Designing a minibinder against a Knr4/Smi1-like protein

The target is a Knr4/Smi1-like domain-containing protein from a plant metagenome, and the sequence used here may be just one domain of it.

Target sequence: MIPAFRHLSPVAPDKLARVLQAWPDVPDDYLLFLAEYGAGSVADDCLVLYGGLIAPQEIYGDAHGVEPLLLLGDDLQGLCIAFDTRDATVVEVDPTNRHVERVADTFTEFIHAYLQEPG

Starting binder sequence: SFRLIKSLIFRDEEDQLYYLQLFENEYGRTITVLIRYDYDEGVWVFEFFDEYGNVWTETSEDFGDVYYLVN

The predicted pose of the binder on its target:
């Protein structure tokens, strides 16, 4: 049992199929993570992972400045985490100004940062 | 014709094995196939997802039939 992932619930196989159908280039490591660990609260609400990917229009009402992004979660403070679909990197989106900052090269690198949470 | 461009293998919460496959044809159309073995019925179950939101199911005793069923 990995403590940071203890509150995640595996995503159903048919939902994984829908993610792949919607974005054929979705990273394999992200899909396999959703299959094994899933969605929900990471490290006691330091991050919430969605059970799939959300287009920016669904959250912001438009995609100005964030058109190539697909949202994978948020920090419960309004800061969103997304894939940049152009290169499959993981980015952070500030909702107040839509500033985008790359935080990891892969989903695995991104999510492993939560294994070392100080408390 | 559709050709296989991605295949993943995983298990669900009940330890059921799945194959998740993505097919693409020469026009760029895609079909995703979720595959499992039904031990009670003795067949492979193929669930197909297309880009229009349609979902349908086929069964076969032969895993390799997915290549004919997708076309």
């Amino acid at each position: 049992m990995i403590p940071a992932f203890r509150h995640l619930s595996p995503v159903a196989p048919d939902k994984l199929a829908r993610v792949l159908q919607a974005w054929p280039d979705v990273p394999d490591d992200y899909l396999l993570f959703l299959a094994e660990y899933g969605a929900g609260s990471v490290a006691d609400d330091c991050l919430v992972l969605y059970g799939g990917l959300i287009a920016p229009q669904e959250i912001y009402g438009d995609a100005h400045g964030v058109e190539p992004l697909l949202l994978l979660g948020d920090d419960l403070q309004g800061l969103c985490i997304a894939f940049d679909t152009r290169d499959a990197t993981v980015v952070e989106v500030d909702p107040t100004n839509r500033h985008v900052e790359r935080v990891a090269d892969t989903f695995t690198e991104f999510i492993h940062a939560y294994l070392q949470e100080p408390g | 014709s559709f050709r296989l461009i991605k295949s993943l293998i995983f298990r669900d919460e009940e330890d059921q094995l799945y194959y998740l496959q993505l097919f693409e044809n020469e026009y760029g159309r895609t079909i995703t196939v979720l595959i499992r073995y039904d031990y009670d019925e003795g067949v492979w179950v193929f669930e197909f997802f297309d880009e229009y939101g349609n979902v349908w199911t086929e069964t076969s005793e032969d895993f390799g039939d997915v290549y004919y069923l997708v076309n």

The site on the target is mostly helical. Its helices supply nonpolar P13, L16, A17, L20, L31, L32 and A35, along with polar D14, R18, Q21 and D28, while its loops add P10 and the stretch from P24 to P27. The binder, 71 residues long, meets this surface with its beta strands.

All structures and outcomes described here come from computation, not from measurement. Each design is made from the best one so far, called the template, and is compared with it. Mutations are always in the binder.

1. What does F49->N + V55->Y do? Binder F49, on strand 4, lies against target D14, A17 and R18, while V55, on strand 5, only grazes target R18.

Prediction: The design ranks lower, and the starting binder remains the template. N49 merely brushes target Q21, Y55 finds no lasting contact, and binder T32 loses its packing against target A17. A small amide probably cannot cover the helix as the phenyl ring does, though the two mutations are not tested separately.

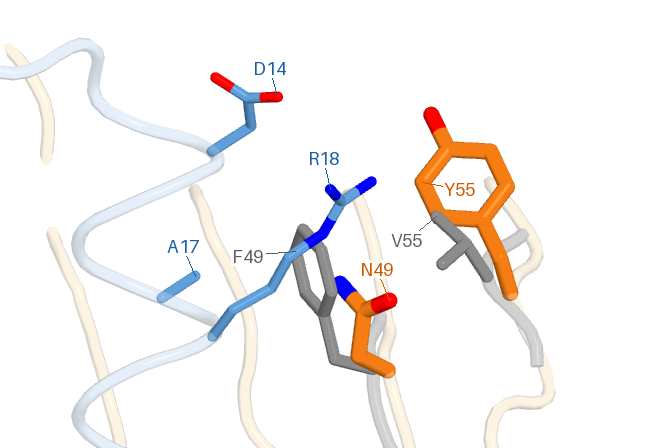
F49->N + V55->Y near target D14, A17 and R18, with old side chains in gray, new ones in orange and target residues in blue. In every panel, a dashed line is a polar contact in that particular model; the text goes by what most predictions agree on, which may be fewer bonds.

2. How does Y18->M fare? On strand 2 of the binder, Y18 rests on target P13.

Prediction: This mutation is expected to hurt and is dropped. M18 still touches target P13, so the contacts alone do not explain the loss. Aromatic rings often stack well on proline, and a flexible methionine may fit that surface less snugly.

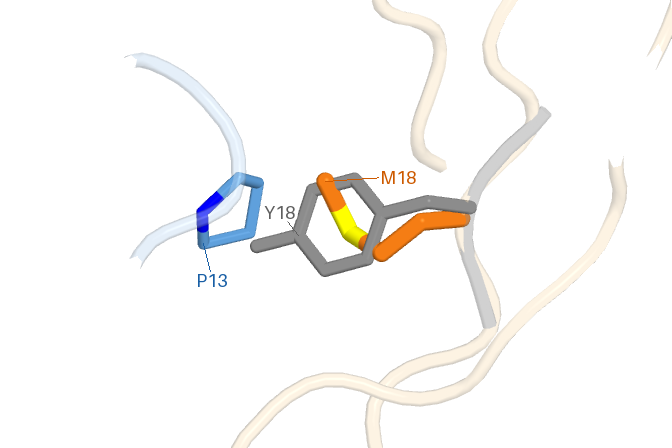
Y18->M beside target P13.

3. What follows from L22->E? Binder L22, also on strand 2, sits against target L20 and P24.

Prediction: The predicted loss is large, and the template keeps L22. The binder cannot be placed reliably on the target, so there are no new contacts to describe. A likely cause is the cost of stripping water from a charged carboxylate to set it between two nonpolar side chains.

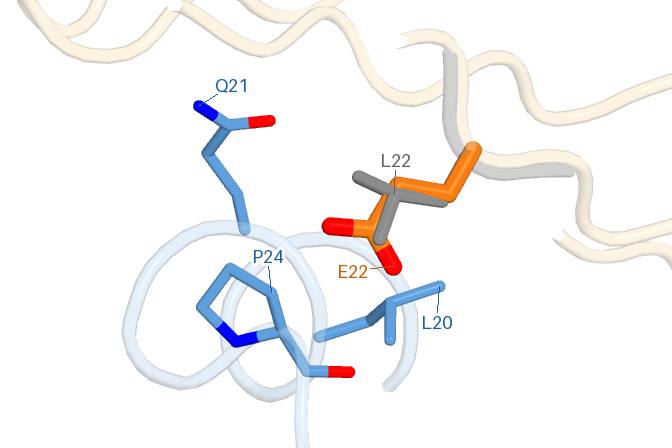
L22->E overlaid on the template's pose, with target L20, Q21 and P24.

4. What is the effect of L8->A + D12->E? Both positions are on binder strand 1, where L8 contacts target D28 and L31, and D12 contacts target P13.

Prediction: The pair is predicted to weaken binding greatly and is discarded. No dependable arrangement of the complex emerges. Alanine removes most of a hydrophobic side chain, and glutamate carries its charge farther out than aspartate. Either change could disturb the fit of this strand.

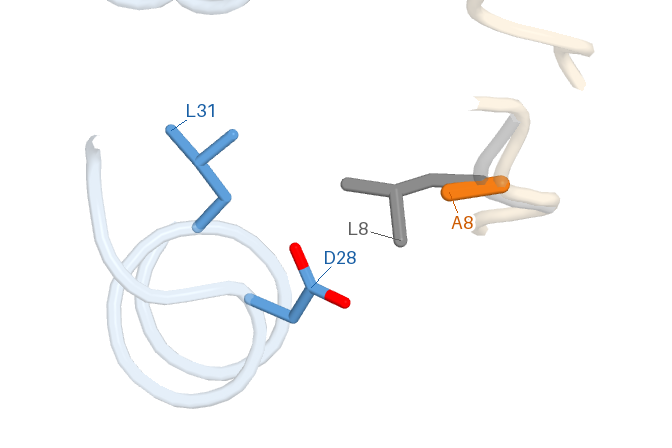
L8->A superimposed on the template's pose, near target D28 and L31.

5. Where does L8->F + L22->F rank? In the template, binder L8 meets target D28 and L31, and binder L22 meets target L20 and P24.

Prediction: It ranks far lower, so both leucines stay. The binder's position on the target becomes uncertain. Since phenylalanine is also hydrophobic, size or shape is the likelier problem, with a rigid ring perhaps crowding one or both positions.

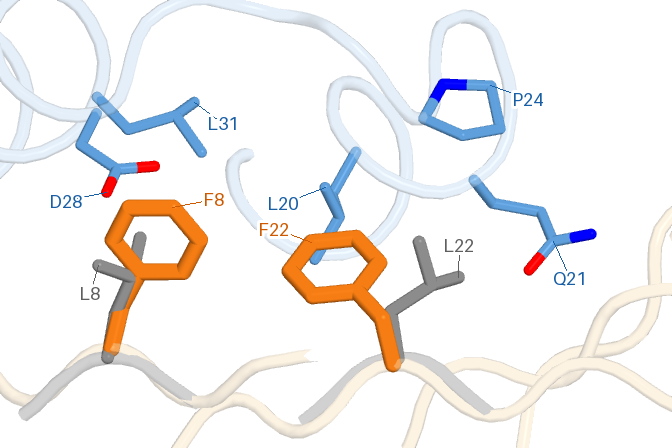
L8->F + L22->F laid over the template's pose, with target L20, Q21, P24, D28 and L31.

6. What happens with K6->I + E13->K? Binder K6, on strand 1, leans on target L20, hydrogen-bonds to the backbone of target P24 and V26, and forms a salt bridge with target D28. Binder E13, in a loop, touches target P10.

Prediction: These mutations are predicted to impair binding severely, and neither is kept. The complex has no trustworthy geometry. An isoleucine side chain can make neither the hydrogen bonds nor the salt bridge, which is a plausible cause, although the charge reversal at binder position 13 may contribute.

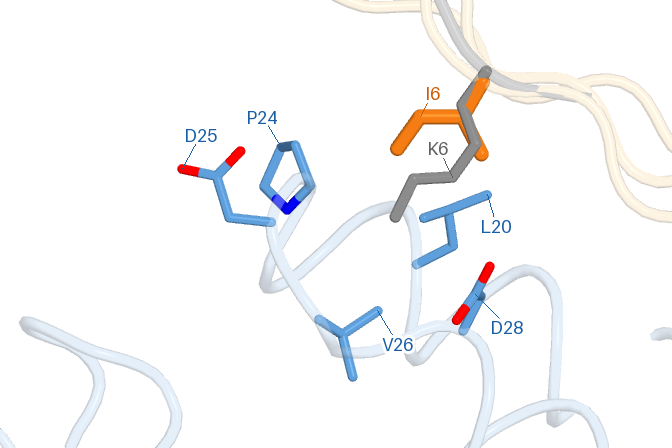
K6->I with target L20, P24, D25, V26 and D28.

7. How does E58->D compare with the template? Binder E58 lies on strand 5 and has no persistent contact with the target.

Prediction: The ranking is about the same, and the template is unchanged. D58 makes no lasting contact either. Shortening a side chain away from the interface while keeping its charge probably alters little that the target encounters.

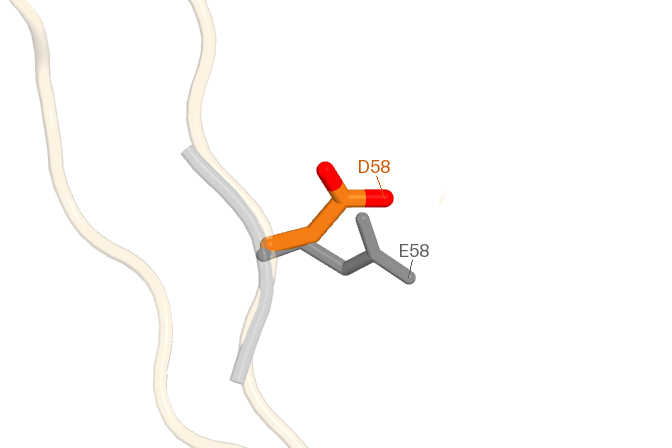
E58->D, with no target residue near enough to show.

8. What comes of I31->N? Binder I31, on strand 3, makes only glancing contact with target Q21.

Prediction: The design ranks roughly level with the template and is not adopted. N31 likewise skims target Q21. Binder K6 gains packing against target D28 and loses its hydrogen bond to the backbone of target P24. Position 31 seems too marginal to the interface for its polarity to matter much.

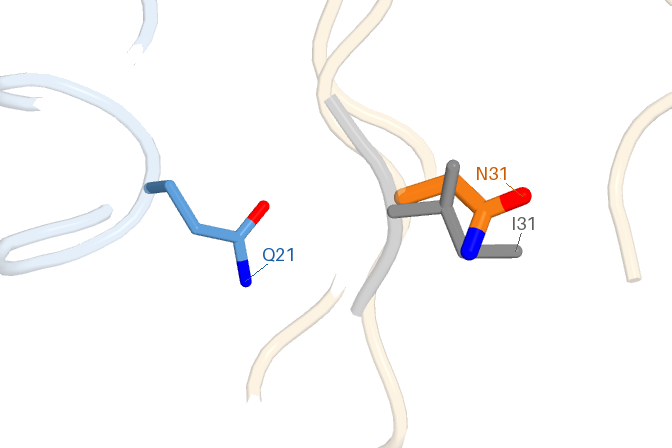
I31->N next to target Q21.

9. What does D12->V bring? The binder's aspartate, on strand 1, lies against target P13.

Prediction: It brings a predicted loss, so D12 stays. V12 still reaches target P13, but the neighboring binder residue E13 loses contact with target P10. A branched, nonpolar valine may shift the adjoining loop, whereas aspartate often suits the place where a strand turns.

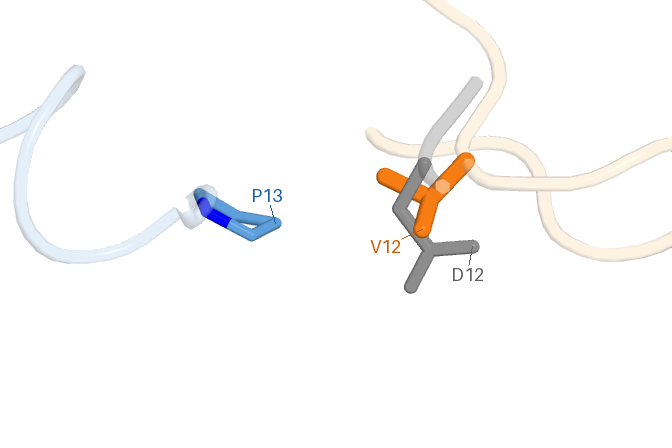
D12->V alongside target P13.

10. How does L34->V + E51->Y turn out? Binder L34, on strand 3, contacts target P13, and binder E51, in a loop, just reaches target Q21.

Prediction: The combination is expected to hurt greatly and is set aside. V34 still meets target P13, and Y51 hardly touches target Q21. Elsewhere, packing is lost between binder K6 and target L20, binder D12 and target P13, and binder T32 and target Q21. The shorter valine may change how the sheet sits, but an effect of the tyrosine cannot be excluded.

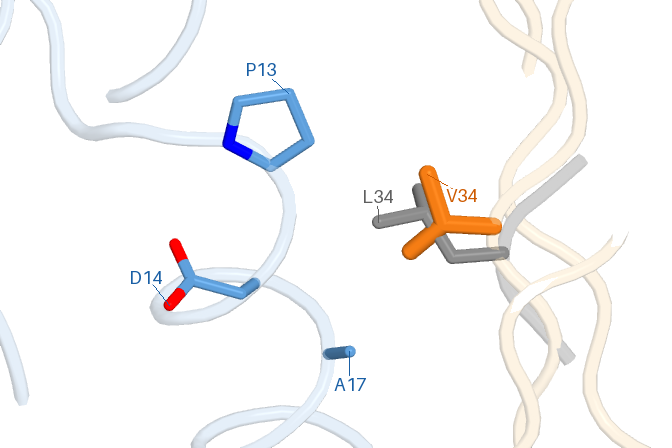
L34->V with target P13, D14 and A17.

11. What results from K6->M + T32->Y? Binder K6 touches target L20 and makes polar bonds to target P24, V26 and D28. Binder T32, on strand 3, nestles against target A17, L20 and Q21 and forms hydrogen bonds with Q21, including through backbone.

Prediction: The design ranks far lower and is rejected. It yields no reliable docked structure. Methionine lacks the charged, hydrogen-donating tip of lysine, and tyrosine may be too bulky for the space threonine occupies. The loss could come from either or both.

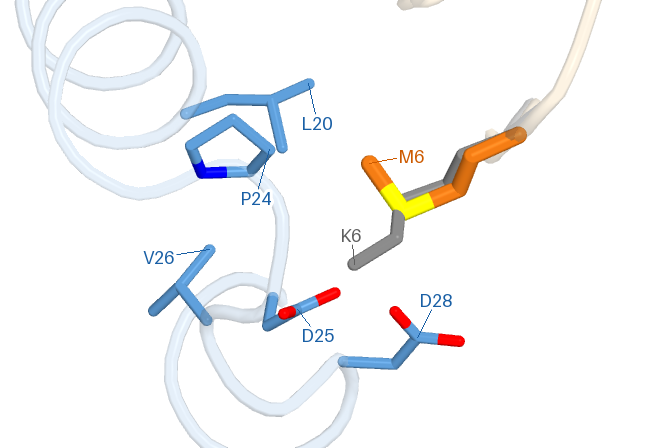
K6->M overlaid on the template's pose, with target L20, P24, D25, V26 and D28.

12. How does K6->R + D15->N fare? Binder K6 again starts out against target L20, bonded to the backbone of target P24 and V26 and paired with target D28. Binder D15, on strand 2, has no regular partner on the target.

Prediction: The pair is predicted to strengthen binding, and this design becomes the template. R6 keeps the backbone hydrogen bonds and the salt bridge but no longer packs against target L20. Binder L8 gains contact with target L32, while N15 stays off the interface. Arginine's broad guanidinium group may bridge the loop and target D28 more readily, though removing a negative charge at binder position 15 could also help.

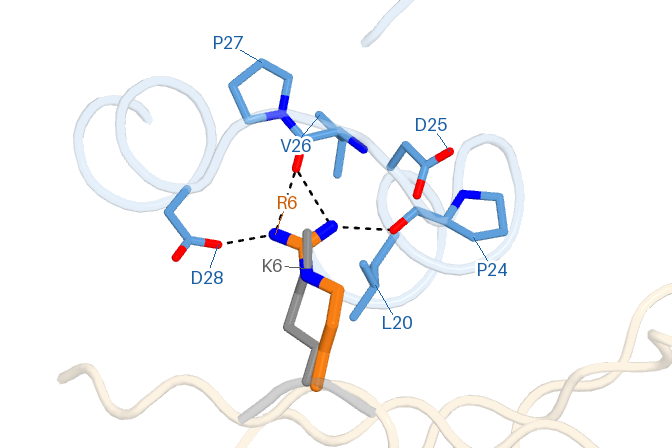
K6->R with target L20, P24, D25, V26, P27 and D28.

13. What is the effect of I9->Y? Binder I9, on strand 1, lightly brushes target L32.

Prediction: The design ranks higher, so Y9 joins R6 and N15 in the template. The tyrosine also only grazes target L32, and binder L8 loses its packing against target D28, L31 and L32. These contacts do not explain the gain. An effect on the shape or stability of the strand is one possibility.

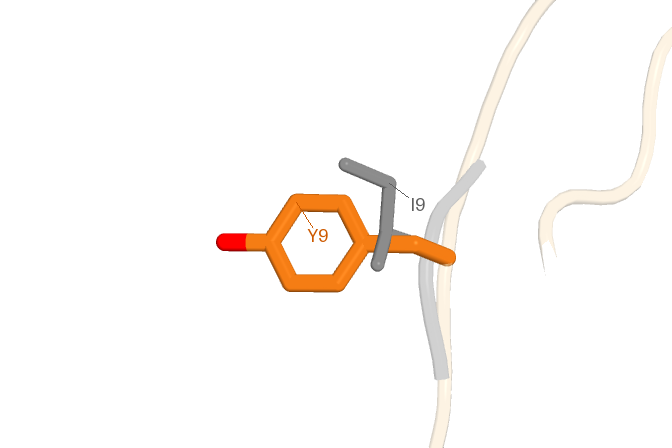
I9->Y, with no target residue close enough to draw.

14. Where does I31->V + E51->K rank? Binder I31, on strand 3, and binder E51, in a loop, each make faint contact with target Q21.

Prediction: No clear change is expected, and the template stands. V31 and K51 remain at the fringe of target Q21. That a smaller side chain and a reversed charge are tolerated together suggests that neither position contributes much to the interface.

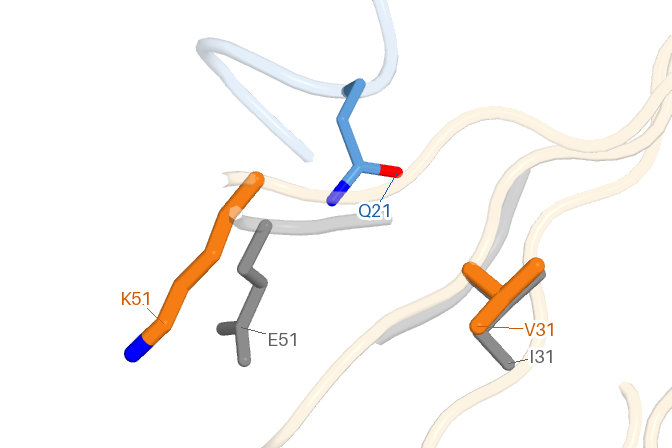
I31->V + E51->K near target Q21.

15. What happens with Y9->I + F48->L? Binder Y9 scarcely touches target L32, and binder F48, on strand 4, has no sustained target contact.

Prediction: This is a predicted loss, and the template retains Y9 and F48. I9 skims target L32, and L48 makes no lasting contact. Binder L8 regains its packing against target D28, L31 and L32, while binder T32 loses that against target L20. Undoing the gain of design 13 probably contributes, and F48->L may add its own effect. Restored contacts need not mean a higher rank.

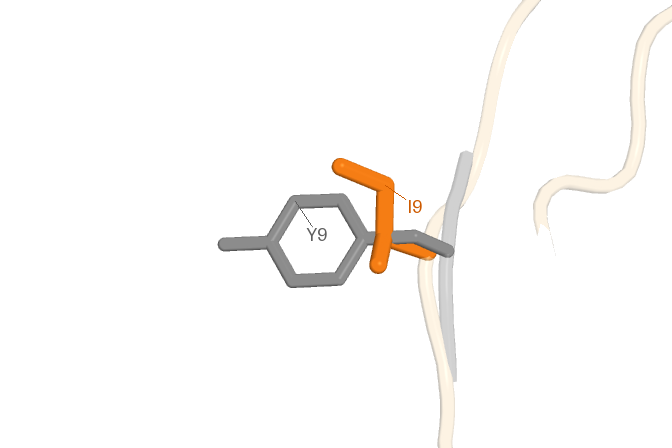
Y9->I, with no target residue within drawing range.

16. What does L20->F + D50->H do? Binder L20, on strand 2, sits against the target's L16, A17 and L20. Binder D50, on strand 4, only just meets target Q21.

Prediction: The mutations are predicted to impair binding sharply and are not carried forward. F20 keeps target L16 and A17 but trades target L20 for target P13, while H50 remains marginal to target Q21. The ring may fit this central hydrophobic patch less well than leucine, although the histidine's share is unknown.

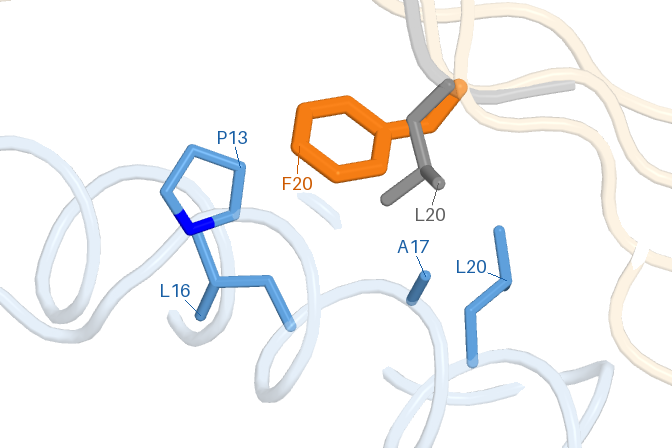
Binder L20->F with target P13, L16, A17 and L20.

The best design overall is design 13, which carries K6->R + I9->Y + D15->N. It ranks far higher than the starting binder, and its interface is predicted with confidence.

Final binder sequence: SFRLIRSLYFRDEENQLYYLQLFENEYGRTITVLIRYDYDEGVWVFEFFDEYGNVWTETSEDFGDVYYLVN

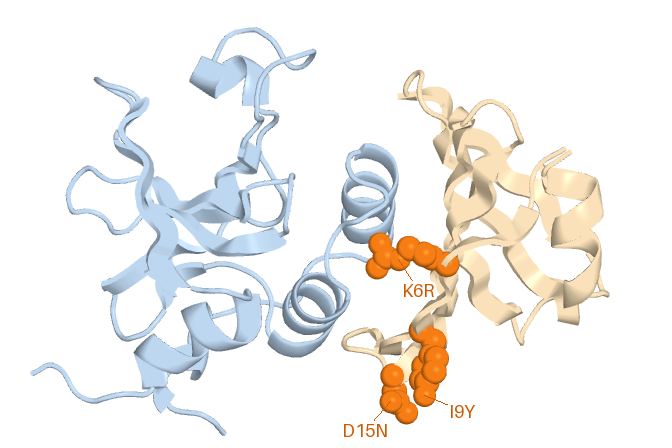
The whole final complex, with the target in pale blue, the binder in pale orange and the side chains that differ from the start as orange spheres.

For this target, the predictions favor a sheet with a closely fitted hydrophobic face. Binder L20 covers target L16, A17 and L20, and binder L22 continues across target L20 and P24. Binder F10, Y18 and L34 surround target P13, with tyrosine preferred to methionine at position 18. Binder F10, which is never varied, also reaches target L16 and A35, and the ring of binder F49 covers target D14, A17 and R18.

Polar contacts complete the modelled interface. Binder position 6 appears to need a long, positive hydrogen-bond donor for target D28 and the backbone of target P24 and V26, a role arginine fills in the best design. The small hydroxyl-bearing T30 and T32 of the binder hydrogen-bond to target Q21. Tyrosine is favored over isoleucine at binder position 9 despite little direct contact, and positions 31 and 58 tolerate the changes tried.

The predictions argue against a negative charge at binder position 22 and valine at position 12. Less certainly, because these mutations come in pairs, they discourage an uncharged residue at 6, aromatic rings at 8, 20, 22 or 32, and smaller side chains at 8, 34 or 49.